# Nanobody mutations against a Clostridium acyl carrier-related protein

The target is a peptide maturation system acyl carrier-related protein from Clostridium.

Target sequence: MKSSIINNIFIRRTGIDFQKNIQLQNVSLLGEQIGIKPRDLVLILFDIEKEMGISVSADYINVGKFNTYENILKCIDE

Starting nanobody, numbered sequentially along the chain: QVQLVESGGGLVQAGGSLTLSCVASGRIPSNADVGWFRQAPGKEREFVAAIKLSDGSTNYADSVKGRFTISRDDAKNTVYLQMNSLKPEETAVYYCAAWATLRGRSGLVLTLYWGQGTQVTVSS

Predicted complex (target, then binder):
Amino acid sequence: MKSSIINNIFIRRTGIDFQKNIQLQNVSLLGEQIGIKPRDLVLILFDIEKEMGISVSADYINVGKFNTYENILKCIDE
Amino acid sequence: QVQLVESGGGLVQAGGSLTLSCVASGRIPSNADVGWFRQAPGKEREFVAAIKLSDGSTNYADSVKGRFTISRDDAKNTVYLQMNSLKPEETAVYYCAAWATLRGRSGLVLTLYWGQGTQVTVSS
């Protein structure tokens, strides 16, 4: 399903399995605890757009909706 | 609202050179990075090069260091990627992107704009 595709993207790009680390799903991806580099988050968003065949709205990104794993899942399901 | 438009792609022989351009319409944040990513057939998209608009500092993927140069012309709102000594494995769609980290209500958030890509084909 969509959540499995997104989880696999995060494993490939970060090494983190968010489905096995539920406590990290609402933690800031760019914050110190997870610490994903901004350019790696860019790559993750590109992967999501490509592998899921969707267009990720720049407006959605630019209002901060893509700050945690959980929020990314919510945005993609809509 | 920022739109990024890539140009300069095409067919080139191995060992040749090509210059890509990325023209921005609208205002890119002054703390943004602007740069290039590429995706070859059957491969994951990868980072190529970036320039930070605040201080002009550059960053390159190891695979392109010494052969590629990123630069900017602020008057034309344009970022360039000069690609020298091109190899067949550098055949890919090249994407321009601009991104910044901003402080939002729930911590750091990403601002991101990207273009549609330009094809580069390096023949052997």

All structures and binding effects here are computed rather than measured, and could be mistaken.

## Trial 1: W99Y and L108A

With W99Y and L108A in the nanobody's CDR3, predicted affinity is essentially unchanged from the starting design, which remains the current lead. Tyrosine covers the same helical patch as tryptophan, target P38, R39 and V42, so a smaller aromatic ring seems sufficient. A108 still touches target L30 and adds a backbone hydrogen bond to target S28, while binder T111 loses contact with target N62.

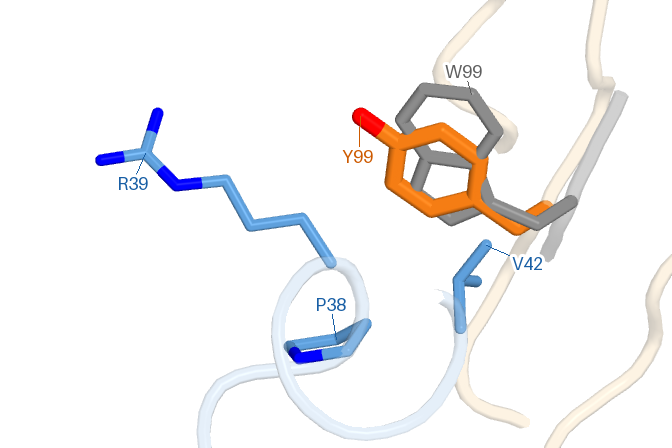
W99Y beside target P38, R39 and V42, with the old side chain gray, the new one orange and target residues blue. Each close-up shows one of several predicted models, with close polar atoms joined by dashes; some don't hold up in repeat predictions, and the text doesn't count them.

## Trial 2: L108A and T111S

Pairing L108A with T111S, also in CDR3, ranks level with the current lead and is not kept. Alanine again reaches target L30, suggesting that leucine's bulk is dispensable. Serine only grazes target N62, where threonine packed, but binder L110 gains contact with target I61.

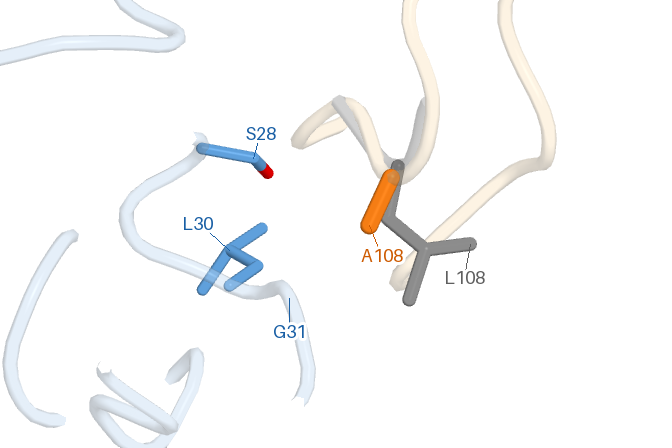
L108A near target S28, L30 and G31.

## Trial 3: N59W, W99Q and Y113N

N59W in CDR2, with W99Q and Y113N in CDR3, makes predicted affinity fall sharply. No reliable complex emerges, so only the old contacts offer clues. The mutations remove the ring against target P38, R39 and V42, replace the tyrosine that hydrogen-bonds to target N62, and add bulk near target R39.

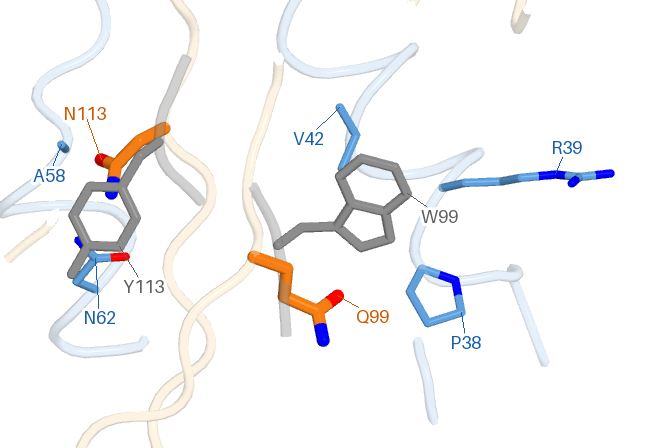
W99Q and Y113N, overlaid on the earlier pose, with target P38, R39, V42 and N62.

## Trial 4: T101R, S106G and L110P

The CDR3 variant carrying T101R, S106G and L110P scores far below the current lead. Its placement on the target is uncertain. T101 and S106 made only marginal contacts, whereas L110 packed against target L41 and V42. Proline could disturb both that packing and the loop's backbone, though its effect is not isolated.

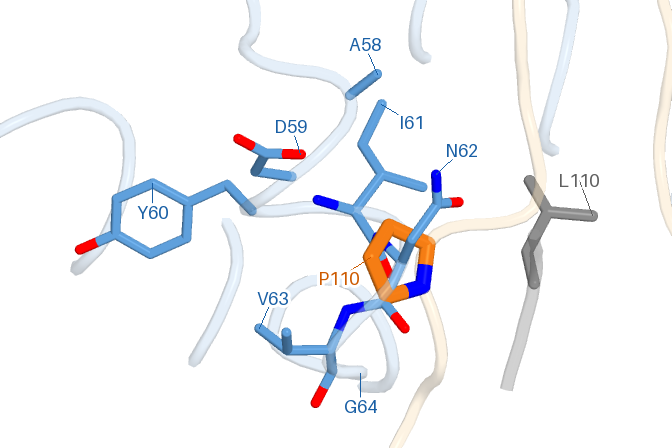
L110P, overlaid on the earlier pose, near target I61, N62 and G64.

## Trial 5: W99Y, V109I and T111S

Combining W99Y, V109I and T111S in CDR3 increases predicted affinity, and all three carry forward into the current lead. Y99 retains target P38, R39 and V42, and I109 lies against target G64 as valine did. S111 loosens its contact with target N62, while binder L110 picks up target I61. V109I is the only mutation not already seen in a neutral pair, but the gain may need the combination.

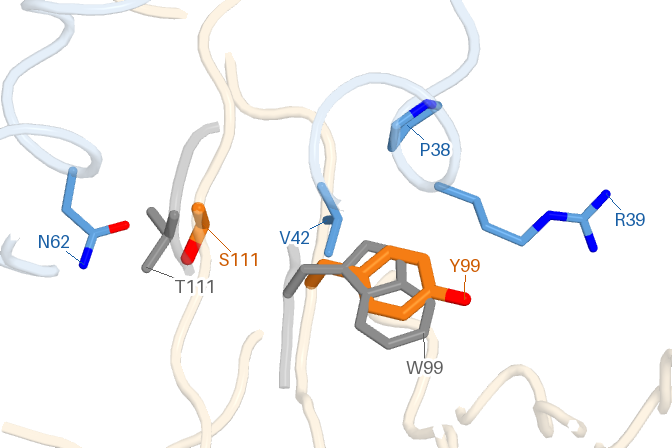
W99Y and T111S with target P38, R39, V42 and N62.

## Trial 6: Y99L, T101R and L112F

With Y99L, T101R and L112F in CDR3, the design is expected to be a much weaker binder. Leucine at 99 keeps target V42 but gives up P38 and R39, and binder Y113 loses its hydrogen bond to target N62. R101 gains target P38 and F112 gains target F46, yet these additions apparently cannot compensate.

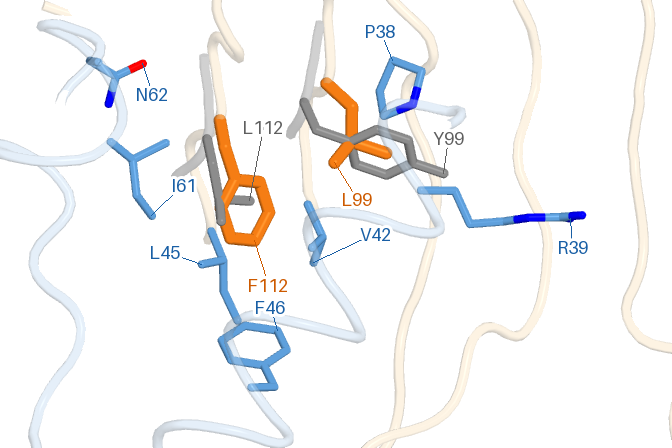
L112F and Y99L with target P38, R39, V42, F46 and I61.

## Trial 7: Y99K and L112R

Predicted affinity drops steeply with Y99K and L112R. The variant has no dependable modelled position. Both original side chains packed against target V42, with L112 also on target I61. Positive charges probably suit this nonpolar surface poorly, especially with target R39 beside position 99.

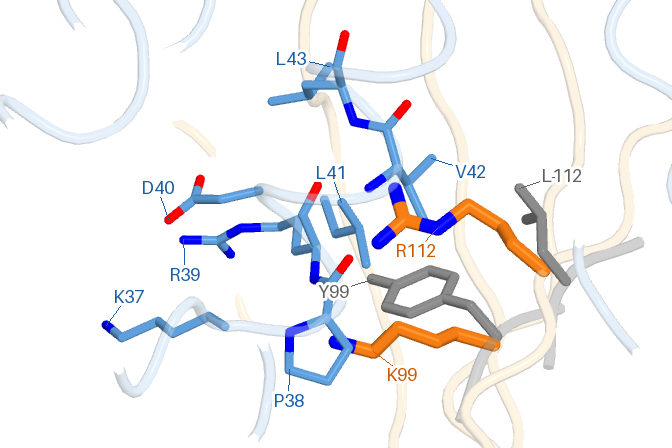
L112R and Y99K, overlaid on the earlier pose, near target P38, R39 and V42.

## Trial 8: L108I, I109F and S111N

L108I, I109F and S111N together rank about even with the current lead, which stays. I108 keeps target L30, F109 spreads across target N62, V63 and G64, and N111 hydrogen-bonds to N62. Binder Y113 loses its own bond to N62, and framework F37 loses target R39 and F46, so gains and losses may cancel.

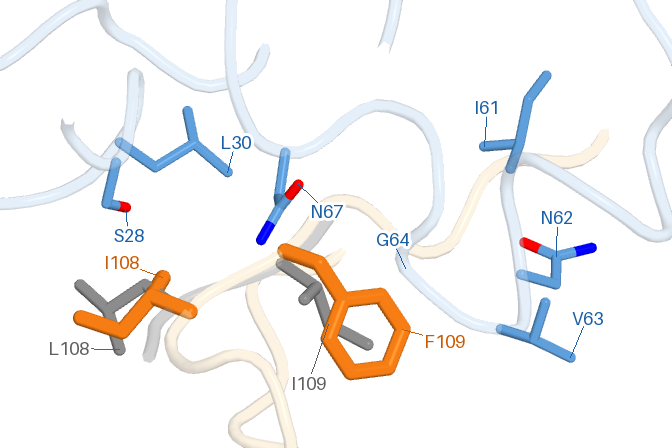
I109F and L108I with target L30, N62, V63 and G64.

## Trial 9: N59T and L112I

The N59T and L112I variant ranks lower than the current lead. Position 59 still only brushes target R39. Isoleucine preserves leucine's packing on target V42 and I61 and its backbone hydrogen bond to target N62. Binder Y113 loses contact with N62, but otherwise the contacts do little to explain the decrease.

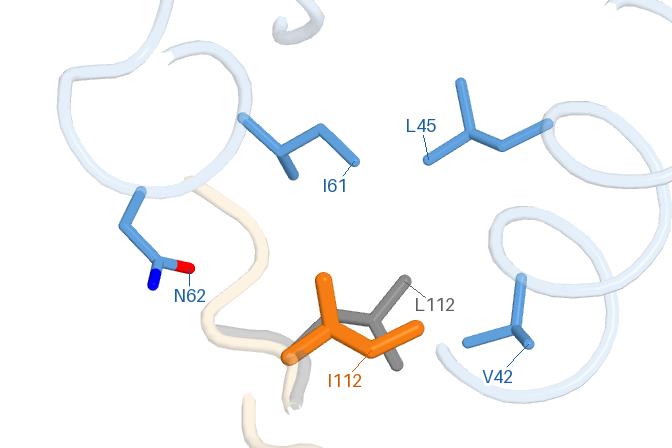
L112I with target V42, L45, I61 and N62.

## Trial 10: N59S and T101S

N59S and T101S leave predicted affinity about where it was, and neither is kept. Position 59 remains at the fringe of target R39, and 101 at the fringe of target L30 and P38. Small polar side chains seem interchangeable at such light contacts.

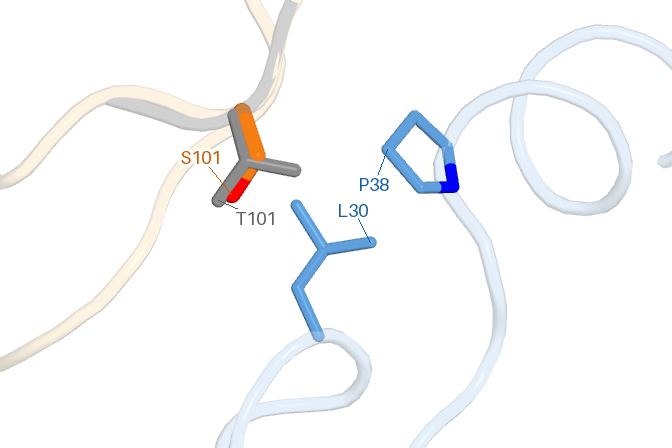
T101S near target L30 and P38.

## Trial 11: S106T and L108A

With S106T and L108A in CDR3, predicted affinity rises substantially, and the variant becomes the current lead. The nanobody shifts on the target. Position 108 moves from target L30 to the loop residues G64 and N67, and T106 skims target S28, where serine had no steady partner. Binder I109 leaves target G64 for L41, and binder T101 settles against target P38.

The smaller alanine may permit this seating. However, L108A appeared in two neutral pairs, so it probably needs T106 or the mutations from trial 5.

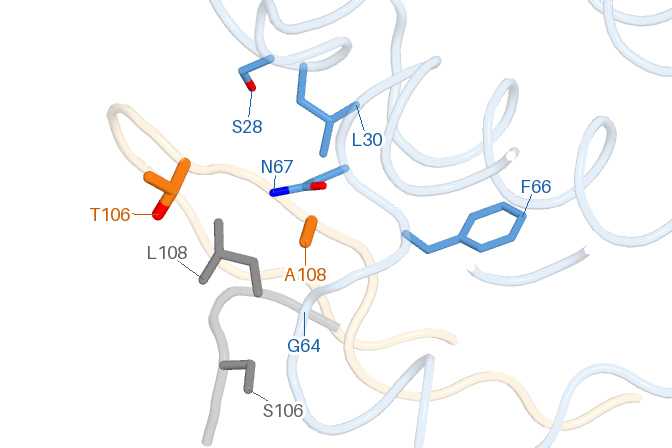
L108A and S106T with target S28, L30, G64 and N67, the old binder overlaid on the new pose.

## Trial 12: L110Y and S111D

Adding L110Y and S111D in CDR3 lowers predicted affinity. Both positions previously made only faint contacts. Y110 now packs against target I61 and N62, and D111 forms a backbone hydrogen bond to N62. However, binder A108 loses target N67 and framework W114 loses target F46, suggesting that a closer fit here costs packing elsewhere.

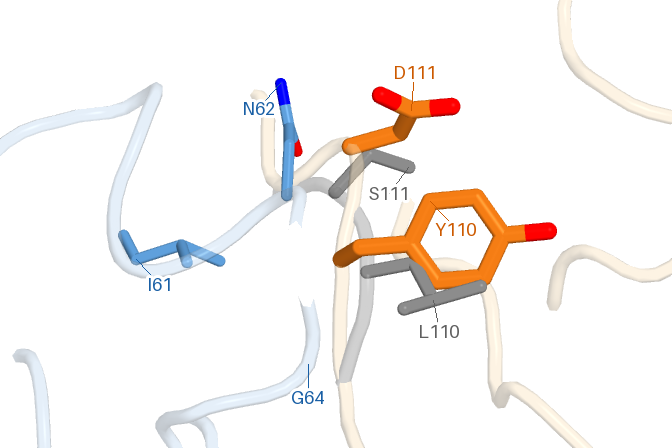
L110Y and S111D with target I61, N62 and G64.

## Trial 13: N59R, Y99T and T106R

The combination of N59R, Y99T and T106R ranks far lower than the current lead. No binding geometry can be assigned with confidence. N59 hydrogen-bonds to target R39 in the current lead, and arginine could turn that into repulsion. Threonine at 99 is probably too small to cover target P38, R39 and V42, while R106 adds bulk near target S28.

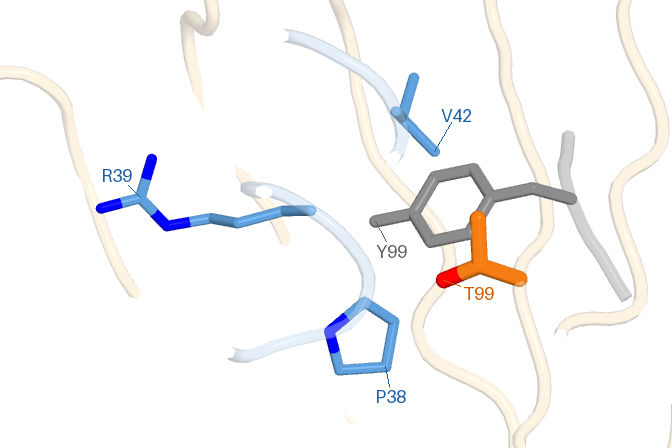
Y99T with target P38, R39 and V42.

## Trial 14: A108S and L112N

A108S with L112N brings a large decrease in predicted affinity. Serine gives up alanine's packing on target G64 and N67. Asparagine stays on target V42 and trades L45 for I61, placing a polar amide against hydrophobic side chains, which is probably costly. Binder N59 also loses its hydrogen bond to target R39.

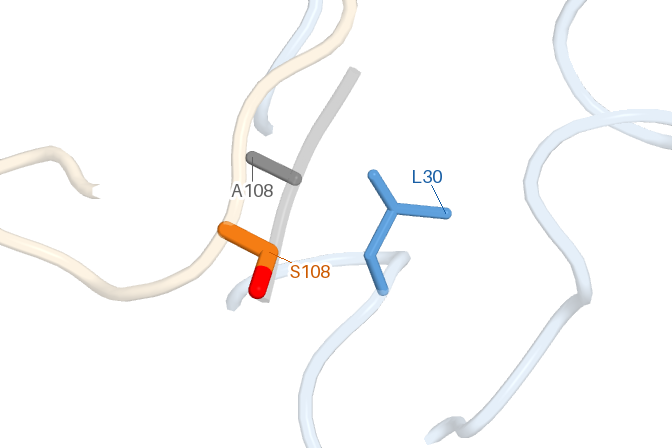
A108S near target L30, the old binder overlaid on the new pose.

## Trial 15: D33N and G107N

With D33N in CDR1 and G107N in CDR3, the design is expected to be a weaker binder. Position 33 loses its faint contact with target P38, while N107 packs against target L30, which glycine only grazed. These contacts hardly explain the result, though the loop may need glycine's backbone freedom.

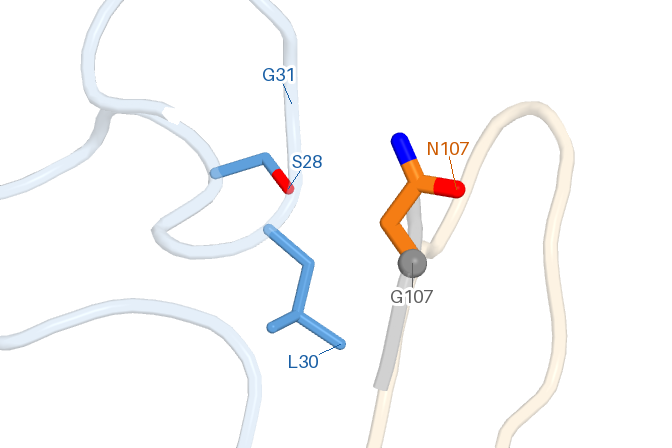
G107N near target S28, L30 and G31.

## Trial 16: Y99R, T106V and I109F

Y99R, T106V and I109F together score far below the current lead. The modelled complex is too uncertain to read. Arginine replaces the ring beside positively charged target R39, and valine removes a hydroxyl near target S28. I109F was tolerated in trial 8, but position 109 has since moved onto target L41 and V42, where it may have less room.

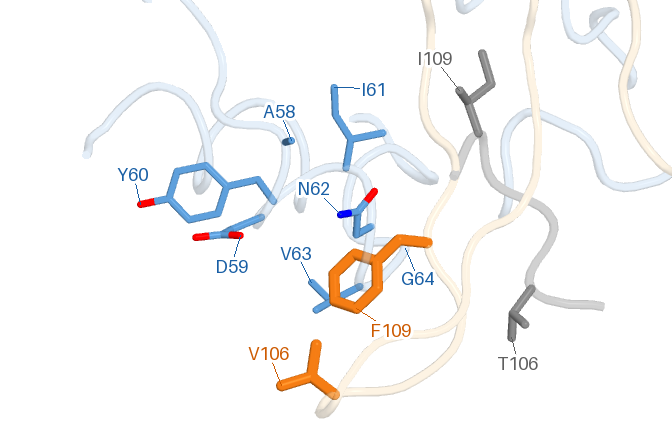
I109F and T106V, overlaid on the earlier pose, near target I61, N62 and G64.

## Trial 17: D33W, R105N and G107N

Predicted affinity falls a long way with D33W, R105N and G107N. Positions 33 and 105 lose their light contacts with target P38 and S28, respectively. N107 packs on S28, while neighbouring binder A108 loses target N67. Such modest losses suggest an effect on loop shape, though this trial and trial 15 both change 33 and 107 together.

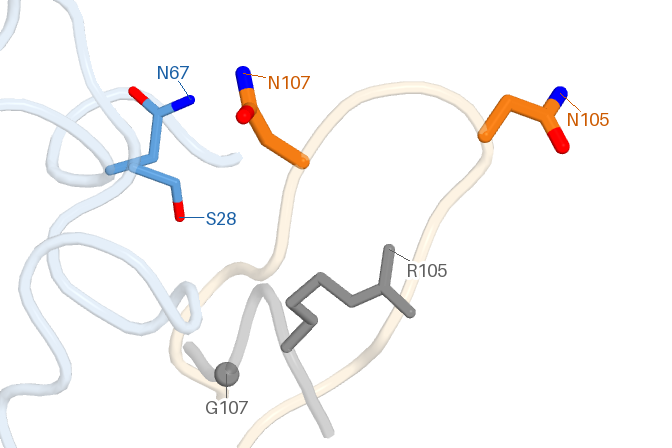
G107N and R105N near target S28 and N67, the old binder overlaid on the new pose.

## Trial 18: T101N and L112V

The T101N and L112V variant scores above the current lead and replaces it. N101 keeps target P38, and V112 keeps target V42 and L45. Binder I109 gains target P38, while framework F37 loses target V42. A shorter hydrophobic side chain at 112 may let CDR3 settle closer, but the two mutations are not tested separately.

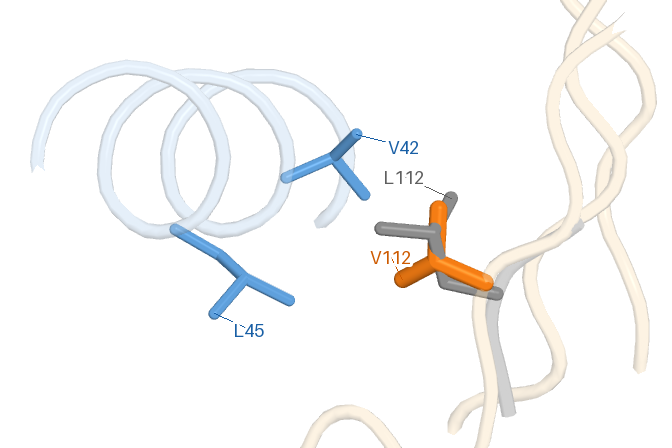
L112V with target V42 and L45.

## Trial 19: R103G and I109P

R103G and I109P in CDR3 cause a steep fall in predicted affinity. The nanobody changes position, G103 gives up arginine's packing on target P38, and P109 has no steady contact where isoleucine covered target P38, L41 and V42. Framework E44 also loses its salt bridge to target R13. Glycine and proline plausibly reshape the loop as well as removing packing.

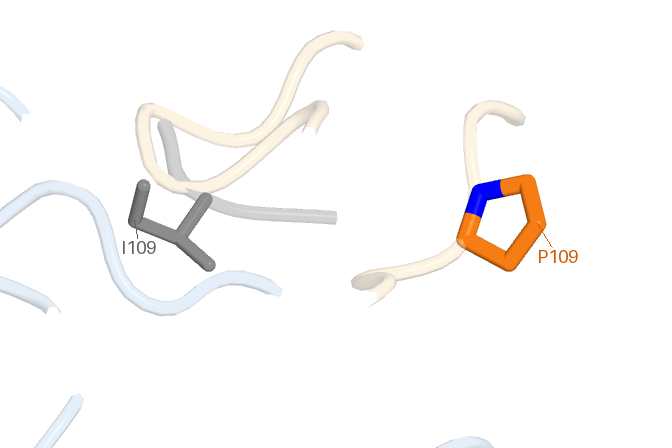
I109P, with the old binder overlaid on the new pose and no target residue close enough to draw.

## The final design

The best design overall comes from trial 18 and ranks far higher than the start, with a confidently predicted interface. It carries W99Y, T101N, S106T, L108A, V109I, T111S and L112V, all in CDR3.

Final sequence: QVQLVESGGGLVQAGGSLTLSCVASGRIPSNADVGWFRQAPGKEREFVAAIKLSDGSTNYADSVKGRFTISRDDAKNTVYLQMNSLKPEETAVYYCAAYANLRGRTGAILSVYWGQGTQVTVSS

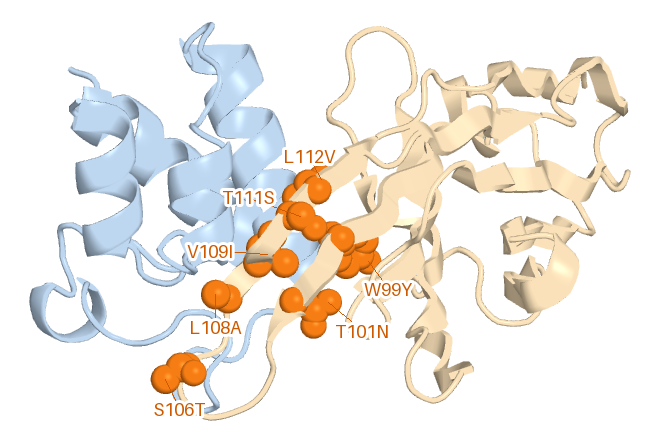
The final complex, with the target pale blue, the binder pale orange and side chains that differ from the start as orange spheres.

## What this target wants from a binder

The predictions favor covering the target's helical surface from P38 to F46 with an aromatic ring and compact hydrophobic side chains. Binder position 99 suits tyrosine or tryptophan against target P38, R39 and V42. Isoleucine at 109 covers target P38, L41 and V42, and valine or leucine at 112 fits target V42 and L45. Around this core, the favored design has alanine at 108 against target G64, threonine at 106, N101 and R103 against target P38, and N59 hydrogen-bonding to target R39.

The framework, never mutated here, carries the rest of the predicted interface. Its F37, F47 and W114 supply aromatic packing across target R39, V42, L43 and F46. Binder R45 packs on target L43 and F46 and makes a backbone hydrogen bond to target R13. Binder E44 forms salt bridges with target R12 and R13, though it also lies near the like-charged target D47 and E51.

The predictions disfavor nonaromatic residues at 99, polar or charged residues at 112, proline at 109 or 110, and replacing D33 together with G107. Every trial combines mutations, so these are patterns across variants rather than isolated effects. Extra contacts around target N62 bring no predicted gain when packing is lost elsewhere.